Nanobody substitutions against a Sphingopyxis TNase-like protein

The target is a TNase-like domain-containing protein from Sphingopyxis, possibly just one domain of it.

Target sequence: MHVIDGDSLTVRQDDAVLTIRLTGLDAVEYRQDCARAAGGGRWTCGREARTALERLAGGGPLHCDLTAKDAYHRTLATCRTLPFPEGIDLSAEMVRQGWAVATDGAYPVEEAEAQAKRRGIWQGDFVRPADWRATHERPATALTAPRPDE

Starting nanobody, numbered sequentially along the chain: QVQLQESGGGLVQAGGSLRLSCATSTHIDDDYMVAWFRQAPGKEREFVAVLWGGGGNTDYANSVKNRFTISRDNAKNTVYLQMNSLKPEDTAVYYCAAASVRGGYIGRGGSGNWGQGTQVTVSS

Modelled complex:
């Protein structure tokens, strides 16, 4: 397993290696900075969000429910540290700790808690990740292999 | 488009070692992953090892864990598979493949950015 940023990781499953996009959240982008509380300057919230996901995922196996591919051909999933309904829901905890905004009506309680306690990105001002992406486009440099069917 | 070329295969006695090379046409950076797969006669292509460009994280199939090591040399745009303590069941054609970590897939089958393969034969 390899964590890419606050809402994406690459996993090995059976005889495949694939990239997963966690659902229900939008984490700050890897190269994104945020404001600290009380004029404390800026901080590398994107890098810290990645580190937070690495810590939550731990070294053990993840239990992911794969659903669909997004517009960027990433596999969408919900992942937990133990089989549903046990363990930690990675998306929920990333939102609750203040590394991501909730999306698609998911995790409203977790987001409200993070906001109320001013956790992580909620300690100061930040650009919403979707807006940050809109002004910081990166060219596609990836090999996007078709699904193997030969 | 990344071009891939495997080399270093051959005939070796059981207990021996080989190092396979996967040369890539572009430098290996944090935005992609390289994997080794193998295919024995009459079997499906199976996962062997993967290296992710960022942080140097790796993973291995259980059958090769602690015997095989995947590594890279960025100056040479090359990924290696060091194979130690080889067994007759390691006999296969070994393929490398690469994909972006940001939406890539490396899996069973022949489509995508695969090399041509290199034969490894382990005699008893």
């Amino acid at each position: 397993m390899h964590v890419i940023d606050g809402d994406s990781l690459t996993v090995r499953q059976d005889d495949a290696v694939l990239t997963i996009r966690l659902t229900g959240l939008d984490a700050v982008e890897y190269r994104q900075d945020c404001a600290r509380a009380a004029g404390g300057g800026r901080w590398t919230c994107g890098r810290e969000a990645r580190t937070a996901l690495e810590r939550l995922a731990g070294g053990g196996p993840l239990h992911c429910d794969l659903t669909a591919k997004d517009a960027y051909h990433r596999t969408l999933a919900t992942c937990r540290t133990l089989p549903f309904p046990e363990g930690i829901d990675l998306s929920a905890e990333m939102v609750r700790q203040g590394w991501a905004v909730a999306t698609d009506g998911a995790y409203p309680v977790e987001e409200a808690e993070a906001q109320a306690k001013r956790r992580g990105i909620w300690q100061g001002d930040f650009v919403r990740p979707a807006d940050w992406r809109a002004t910081h486009e990166r060219p596609a440099t990836a090999l996007t292999a078709p699904r193997p069917d030969e | 488009q990344v071009q891939l070329q495997e080399s270093g295969g051959g005939l070796v006695q059981a207990g021996g070692s080989l190092r396979l090379s996967c040369a890539t046409s572009t430098h290996i950076d944090d935005d992609y992953m390289v994997a080794w797969f193998r295919q024995a006669p009459g079997k499906e292509r199976e996962f062997v090892a993967v290296l992710w460009g960022g942080g140097g994280n790796t993973d291995y199939a259980n059958s090769v864990k602690n015997r095989f090591t995947i590594s890279r040399d960025n100056a040479k745009n090359t990924v290696y598979l060091q194979m130690n303590s080889l067994k007759p069941e390691d006999t296969a054609v070994y393929y490398c493949a690469a994909a972006s970590v940001r939406g890539g897939y490396i899996g069973r089958g022949g489509s995508g950015n695969w090399g041509q393969g290199t034969q490894v034969t382990v005699s008893s």

All structures and binding effects described here are inferred by computation rather than measured.

The first candidate, G107N in the nanobody's CDR3, is predicted to bind more weakly than the starting design. G107 only grazes target D15 and A16, whereas the asparagine rests against A16. Binder Y105 loses its own contact with A16, while binder R108 gains packing and a backbone hydrogen bond with D15. A side chain here may disturb how the loop sits, despite the added contacts.

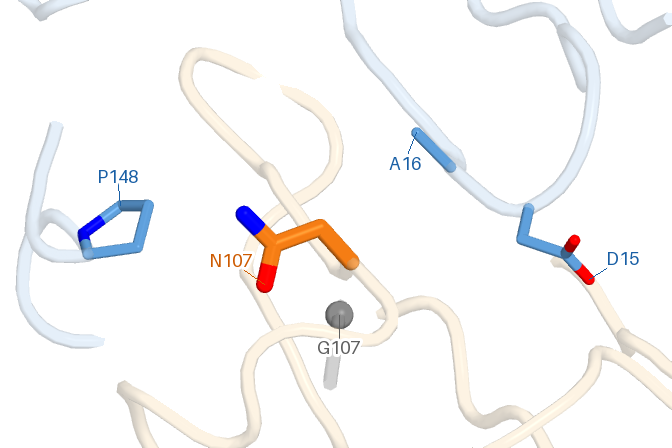
G107N near target D15, A16 and P148, with the old side chain gray, the new one orange and target residues blue. Here and below, any dashes link polar atoms that lie close in one sampled model; the description keeps to bonds found in a majority of the models.

With I106F, also in CDR3, the nanobody is predicted to bind more weakly. In the parent, the backbone of I106 hydrogen-bonds to that of target V17, in a strand. The candidate has no reliable pose, so the fate of this bond is unknown, though the ring may be too bulky for the position.

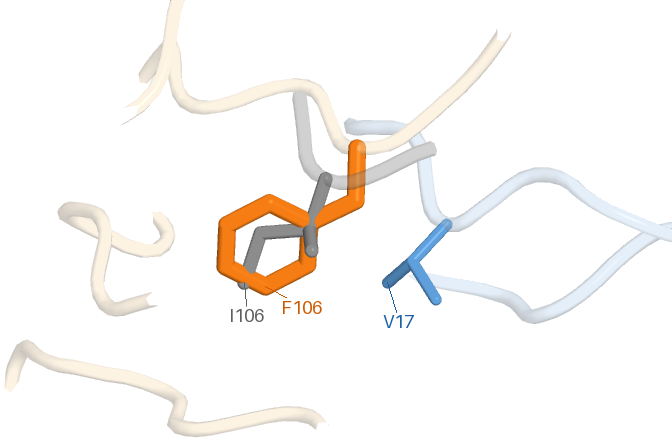
I106F beside target V17.

Combining G103R and G112I in CDR3 gives a candidate predicted to bind much more weakly. G103 lies loosely against target T19, Y72, H73 and R74, and G112 has no consistent target contact. No dependable pose emerges. An arginine could be repelled by R74, and replacing either glycine could restrict the loop, but the two effects cannot be separated.

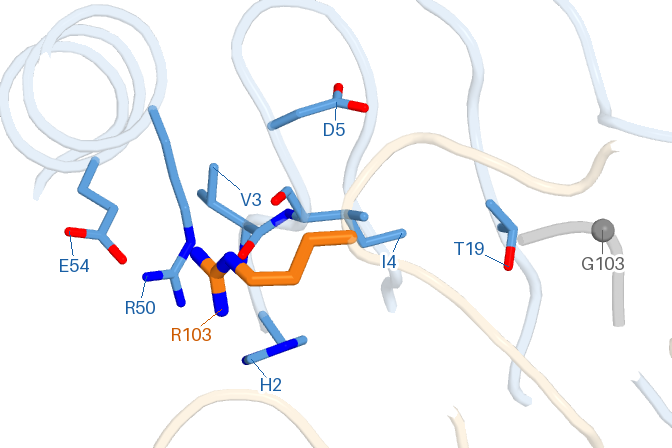
G103R, with the candidate laid onto the parent's pose, near target residues including I4, D5 and T19.

D31N in CDR1 together with R108L in CDR3 is also predicted to bind much more weakly. D31 makes no lasting contact with the target, and R108 only brushes target D15. Each substitution removes a charge, but the candidate cannot be placed with confidence, and these sparse contacts do not explain the drop.

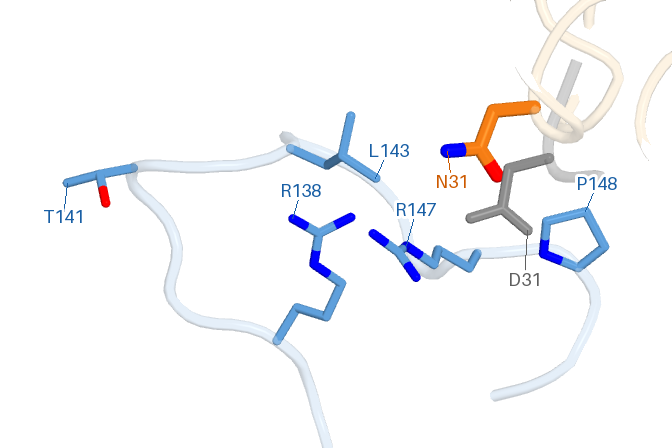
D31N with target R138, T141, L143, R147 and P148.

R108I alone yields a nanobody predicted to bind far more weakly, again with no trustworthy pose. Position 108 therefore matters more than its light touch on target D15 suggests. The arginine may offer a favorable charge near that aspartate or support the shape of CDR3, and its loss could also account for the result with leucine.

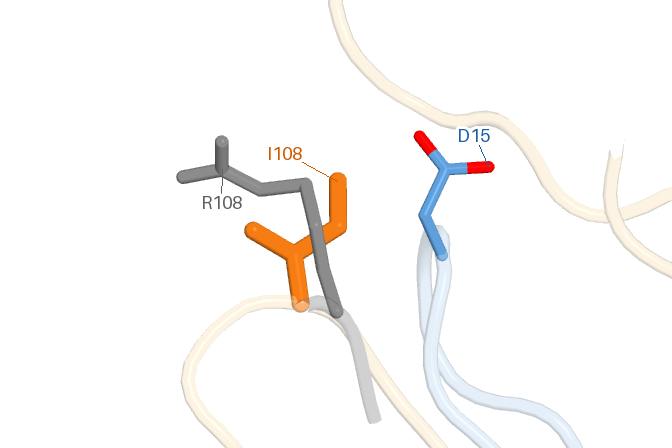
R108I beside target D15.

The candidate carrying G103V and G107D is predicted to bind more weakly. V103 skims only target H73 and R74, and binder G104 loses its backbone hydrogen bond to target T19. D107 sits against target A16 as the asparagine did, with binder Y105 again leaving A16 and R108 settling against D15. The repeated pattern suggests that glycine suits position 107, although the valine may share the blame.

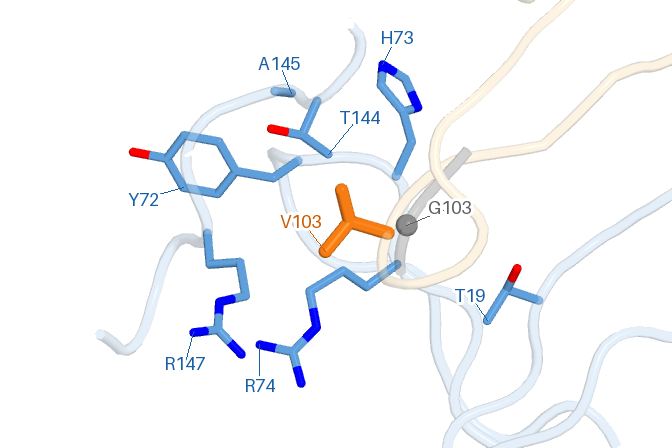
G103V with nearby target residues including T19, Y72, H73 and R74.

W52F in CDR2, paired with G103N in CDR3, is predicted to bind more tightly. F52 keeps the tryptophan's contacts with target M1, H2, T10 and V17 and adds V11, while binder M33 now reaches target L18. N103 stays loosely beside target T19, Y72, H73 and R74, as the glycine did. The smaller ring may let the nanobody sit closer to the strands, but neither substitution is tested alone. This candidate becomes the parent.

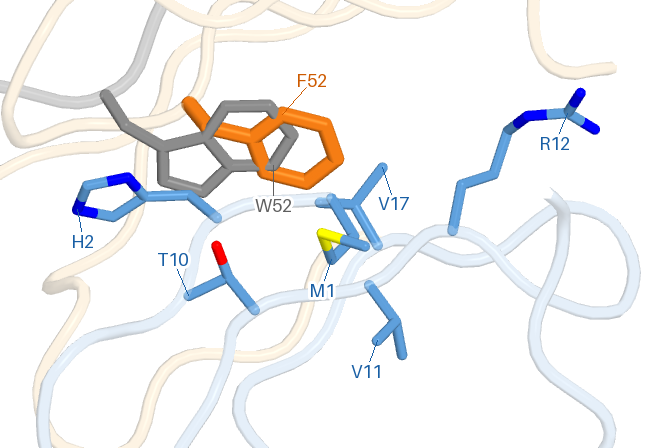
W52F among target M1, H2, T10, V11, R12 and V17.

When F52W restores the tryptophan alongside Y105T in CDR3, the candidate is predicted to bind more weakly. W52 gives up target V11, and T105 keeps L18 but falls short of A16, both of which the tyrosine covered. Also gone are the contacts of binder M33 with L18 and framework F47 with D15, and a hydrogen bond from binder N57 to the target M1 backbone. This fits a preference for the smaller ring at 52 without isolating it.

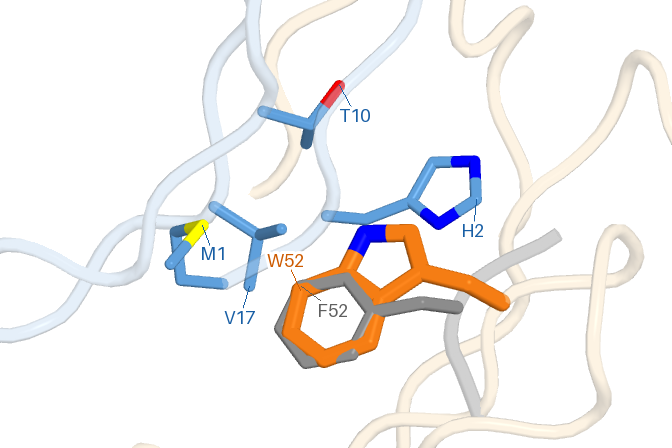
F52W, with the parent laid onto the candidate's pose, near target M1, H2, T10 and V17.

Tried on the current parent, I106F is once more predicted to bind more weakly. This time a pose is available, in which F106 keeps the backbone hydrogen bond to target V17 and lays its ring against that residue. However, binder F52 loses V17, framework F37 loses target D15, and binder R102 comes close to the similarly charged target R74. The ring seems to win its contact at the expense of others.

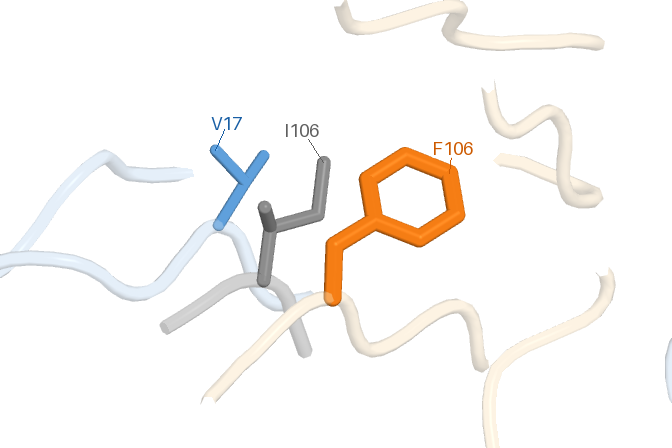
I106F next to target V17.

A candidate with G53M in CDR2 and I106L is predicted to bind much more weakly. L106 preserves the backbone bond to target V17, but M53 loses the glycine's backbone hydrogen bond to target H2. Binder M33, F37 and V50 lose their contacts with L18, D15 and V17 respectively, and binder E46 approaches the negative charge of D15. The interface appears to loosen broadly, and either substitution could be responsible.

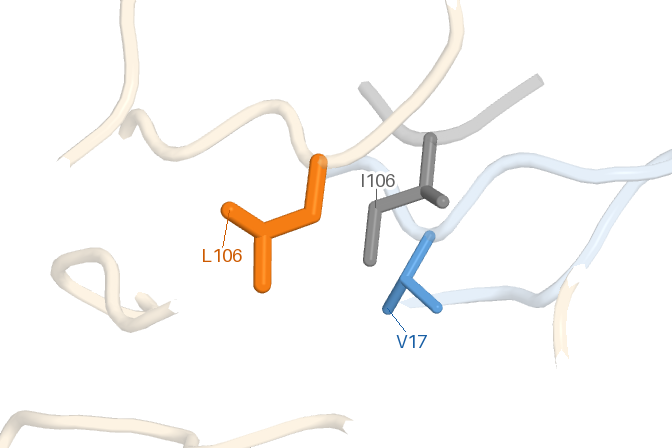
I106L beside target V17.

S111V in CDR3 is predicted to bind about as tightly as the parent. Neither serine nor valine makes a persistent target contact, so the added hydrophobic surface presumably has nothing to meet. The substitution is not carried forward.

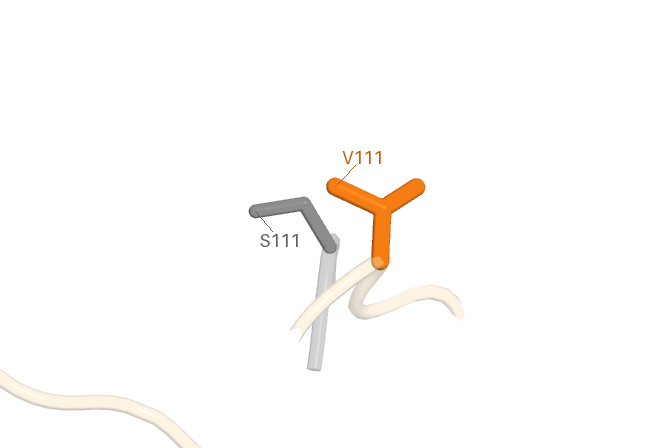
S111V, with no target residue close enough to be drawn.

With G54T in CDR2 and G104N in CDR3, the nanobody is predicted to bind far more weakly, and its pose is uncertain. In the parent, G54 barely reaches target H2, while G104 pairs backbone to backbone with target T19. Glycine allows close approaches and backbone angles that other residues resist, so either replacement could be costly.

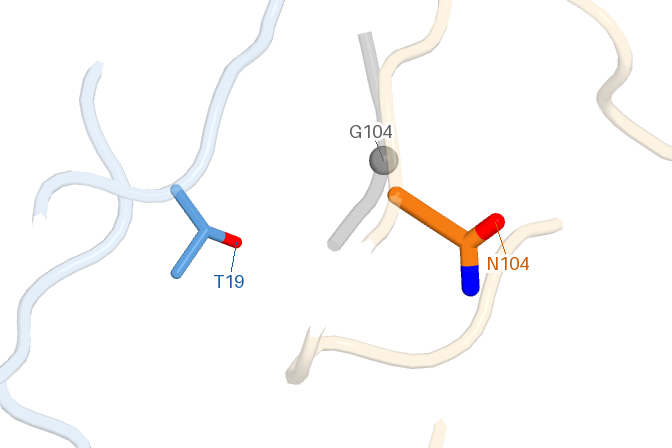
G104N beside target T19.

F52M with G104S is likewise predicted to bind much more weakly, with no convincing pose. Flexible methionine replaces a ring that touches target M1, H2, T10, V11 and V17, and serine adds a side chain at the backbone bond to target T19. Both candidates that replace G104 fare badly, which suggests a need for glycine, although each carries a second substitution.

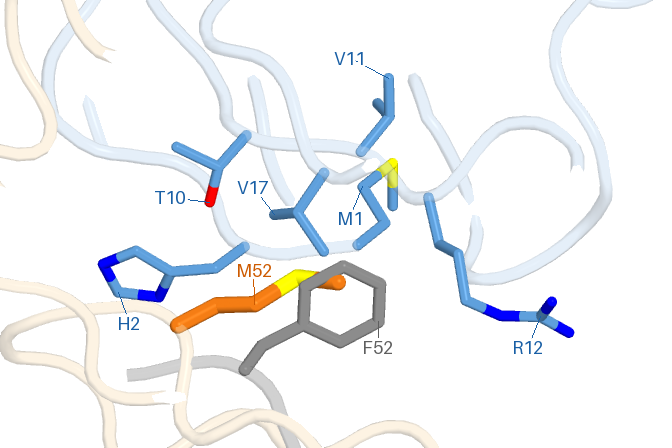
F52M among target M1, H2, T10, V11, R12 and V17.

M33F, a single substitution in CDR1, is predicted to bind more tightly. The phenylalanine touches the same target residues as the methionine, T10, V17 and L18, while binder V101 loses a contact with T10. Since no new partner appears, the gain may come from a rigid ring filling this largely hydrophobic patch more snugly. The candidate becomes the parent.

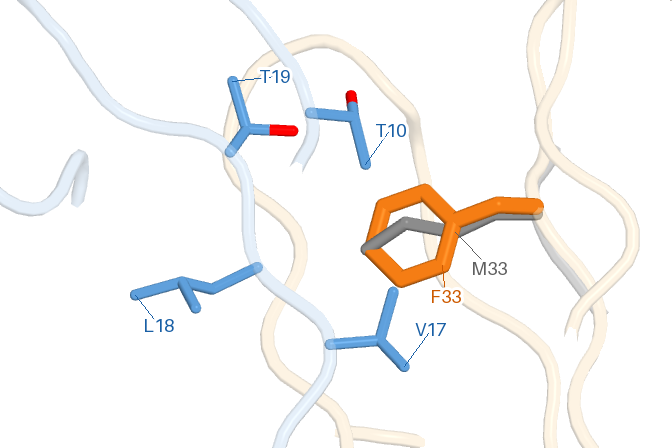
M33F against target T10, V17, L18 and T19.

Introducing F33E and, in CDR3, R102E gives a candidate predicted to bind far more weakly. E33 still touches target T10 and V17 but loses L18, and puts a charge on a mostly nonpolar surface. In the parent, R102 forms a salt bridge with target D149 and lies against R147 despite their like charges. E102 loses both and only grazes target T19, R74, A142 and P146. Either change plausibly contributes.

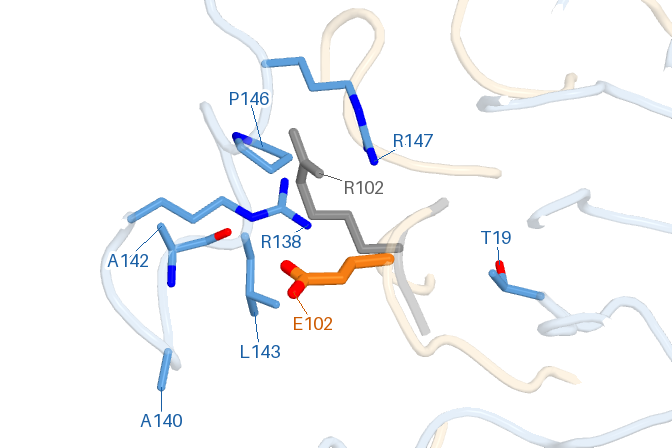
R102E with nearby target residues including T19, A142, P146 and R147.

G55A in CDR2 combined with Y105T is predicted to bind about as well as the parent, which is retained. Alanine, like glycine, only brushes target H2, and T105 again keeps target L18 while losing A16. The tyrosine's contact with A16 thus looks dispensable, unless the alanine compensates. This points toward F52W as the cause of the earlier predicted weakening with Y105T, and suggests that losing this contact does not by itself explain the results at position 107.

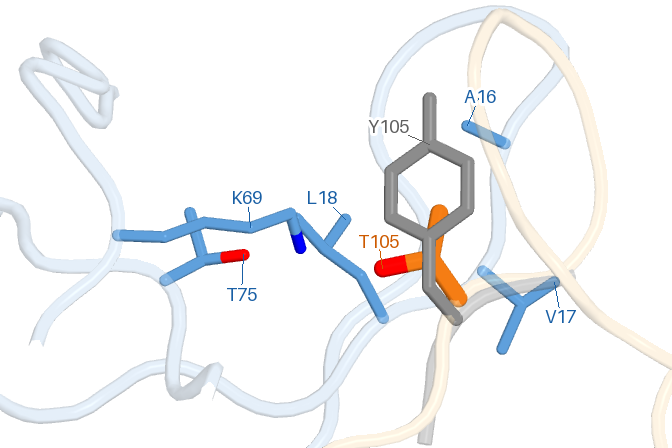
Y105T near target A16, V17, L18, K69 and T75.

D59E in CDR2 leaves predicted binding essentially unchanged. The longer glutamate keeps the salt bridge with target R12 and adds a hydrogen bond to the target M1 backbone. Either acid appears to serve, with the extra bond perhaps offset by greater flexibility. The parent keeps D59.

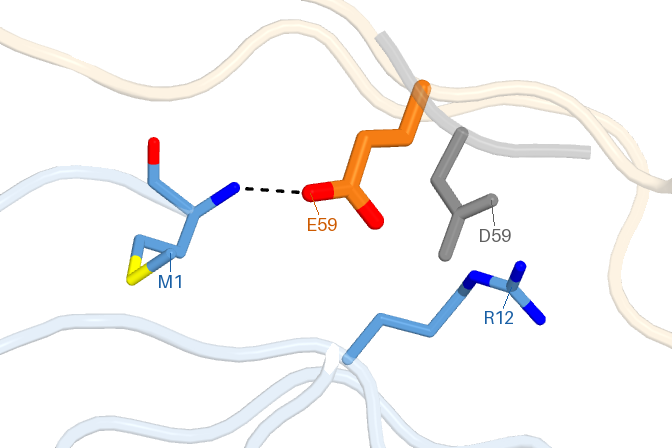
D59E with target M1 and R12.

The G53N candidate is predicted to bind neither more tightly nor more weakly to any clear degree. N53 retains the backbone hydrogen bond to target H2, which M53 lost, and also rests against the histidine. The position can evidently hold a small polar side chain, but the added contact brings no apparent benefit and the substitution is not kept.

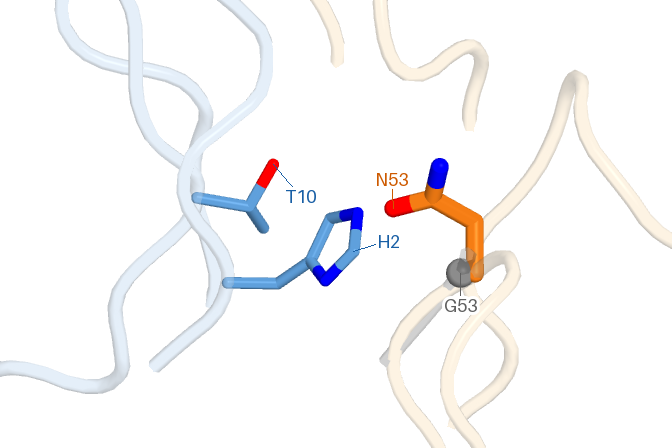
G53N near target H2 and T10.

The best design overall carries M33F, W52F and G103N. It is predicted to bind much more tightly than the starting nanobody, with moderate confidence in the modelled interface.

Final sequence: QVQLQESGGGLVQAGGSLRLSCATSTHIDDDYFVAWFRQAPGKEREFVAVLFGGGGNTDYANSVKNRFTISRDNAKNTVYLQMNSLKPEDTAVYYCAAASVRNGYIGRGGSGNWGQGTQVTVSS

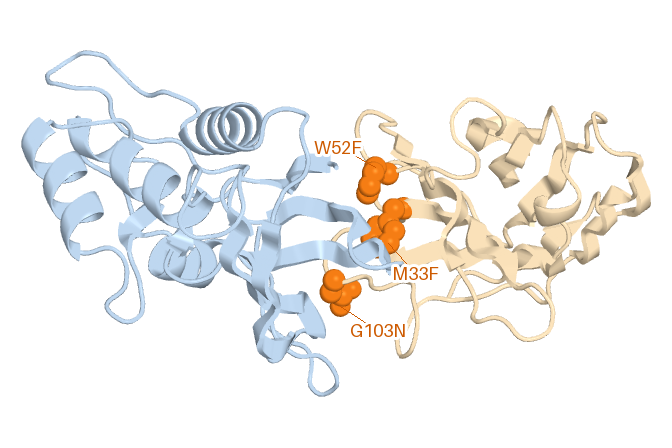
The whole final complex, with the target pale blue, the binder pale orange and the side chains that differ from the start as orange spheres.

The predictions favor a binder that covers the target's N-terminal strands with hydrophobic side chains of the right size. Phenylalanine at 33 lies over target T10, V17 and L18, and has the most direct support. Phenylalanine at 52 covers target M1, H2, T10 and V11 and appears preferable to tryptophan. Binder F37, F47 and V50 complete the surface around target R12, D15 and V17. CDR3 holds the strand through backbone hydrogen bonds, from V101 and G104 to target T19 and from I106 to target V17.

Around this core, the models favor an acid at 59 for target R12, arginine at 108 near target D15, and probably arginine at 102 for target D149. In the final model, binder N103 hydrogen-bonds to the target Y72 backbone and rests on R74, though its own contribution is untested. Positions 53, 55, 105 and 111 tolerate the modest changes G53N, G55A with Y105T, and S111V. The predictions argue against a ring at 106, a branched hydrophobic residue at 108 and replacing glycine at 107. On evidence from paired substitutions only, they also discourage replacing G104 or placing a charge at 33.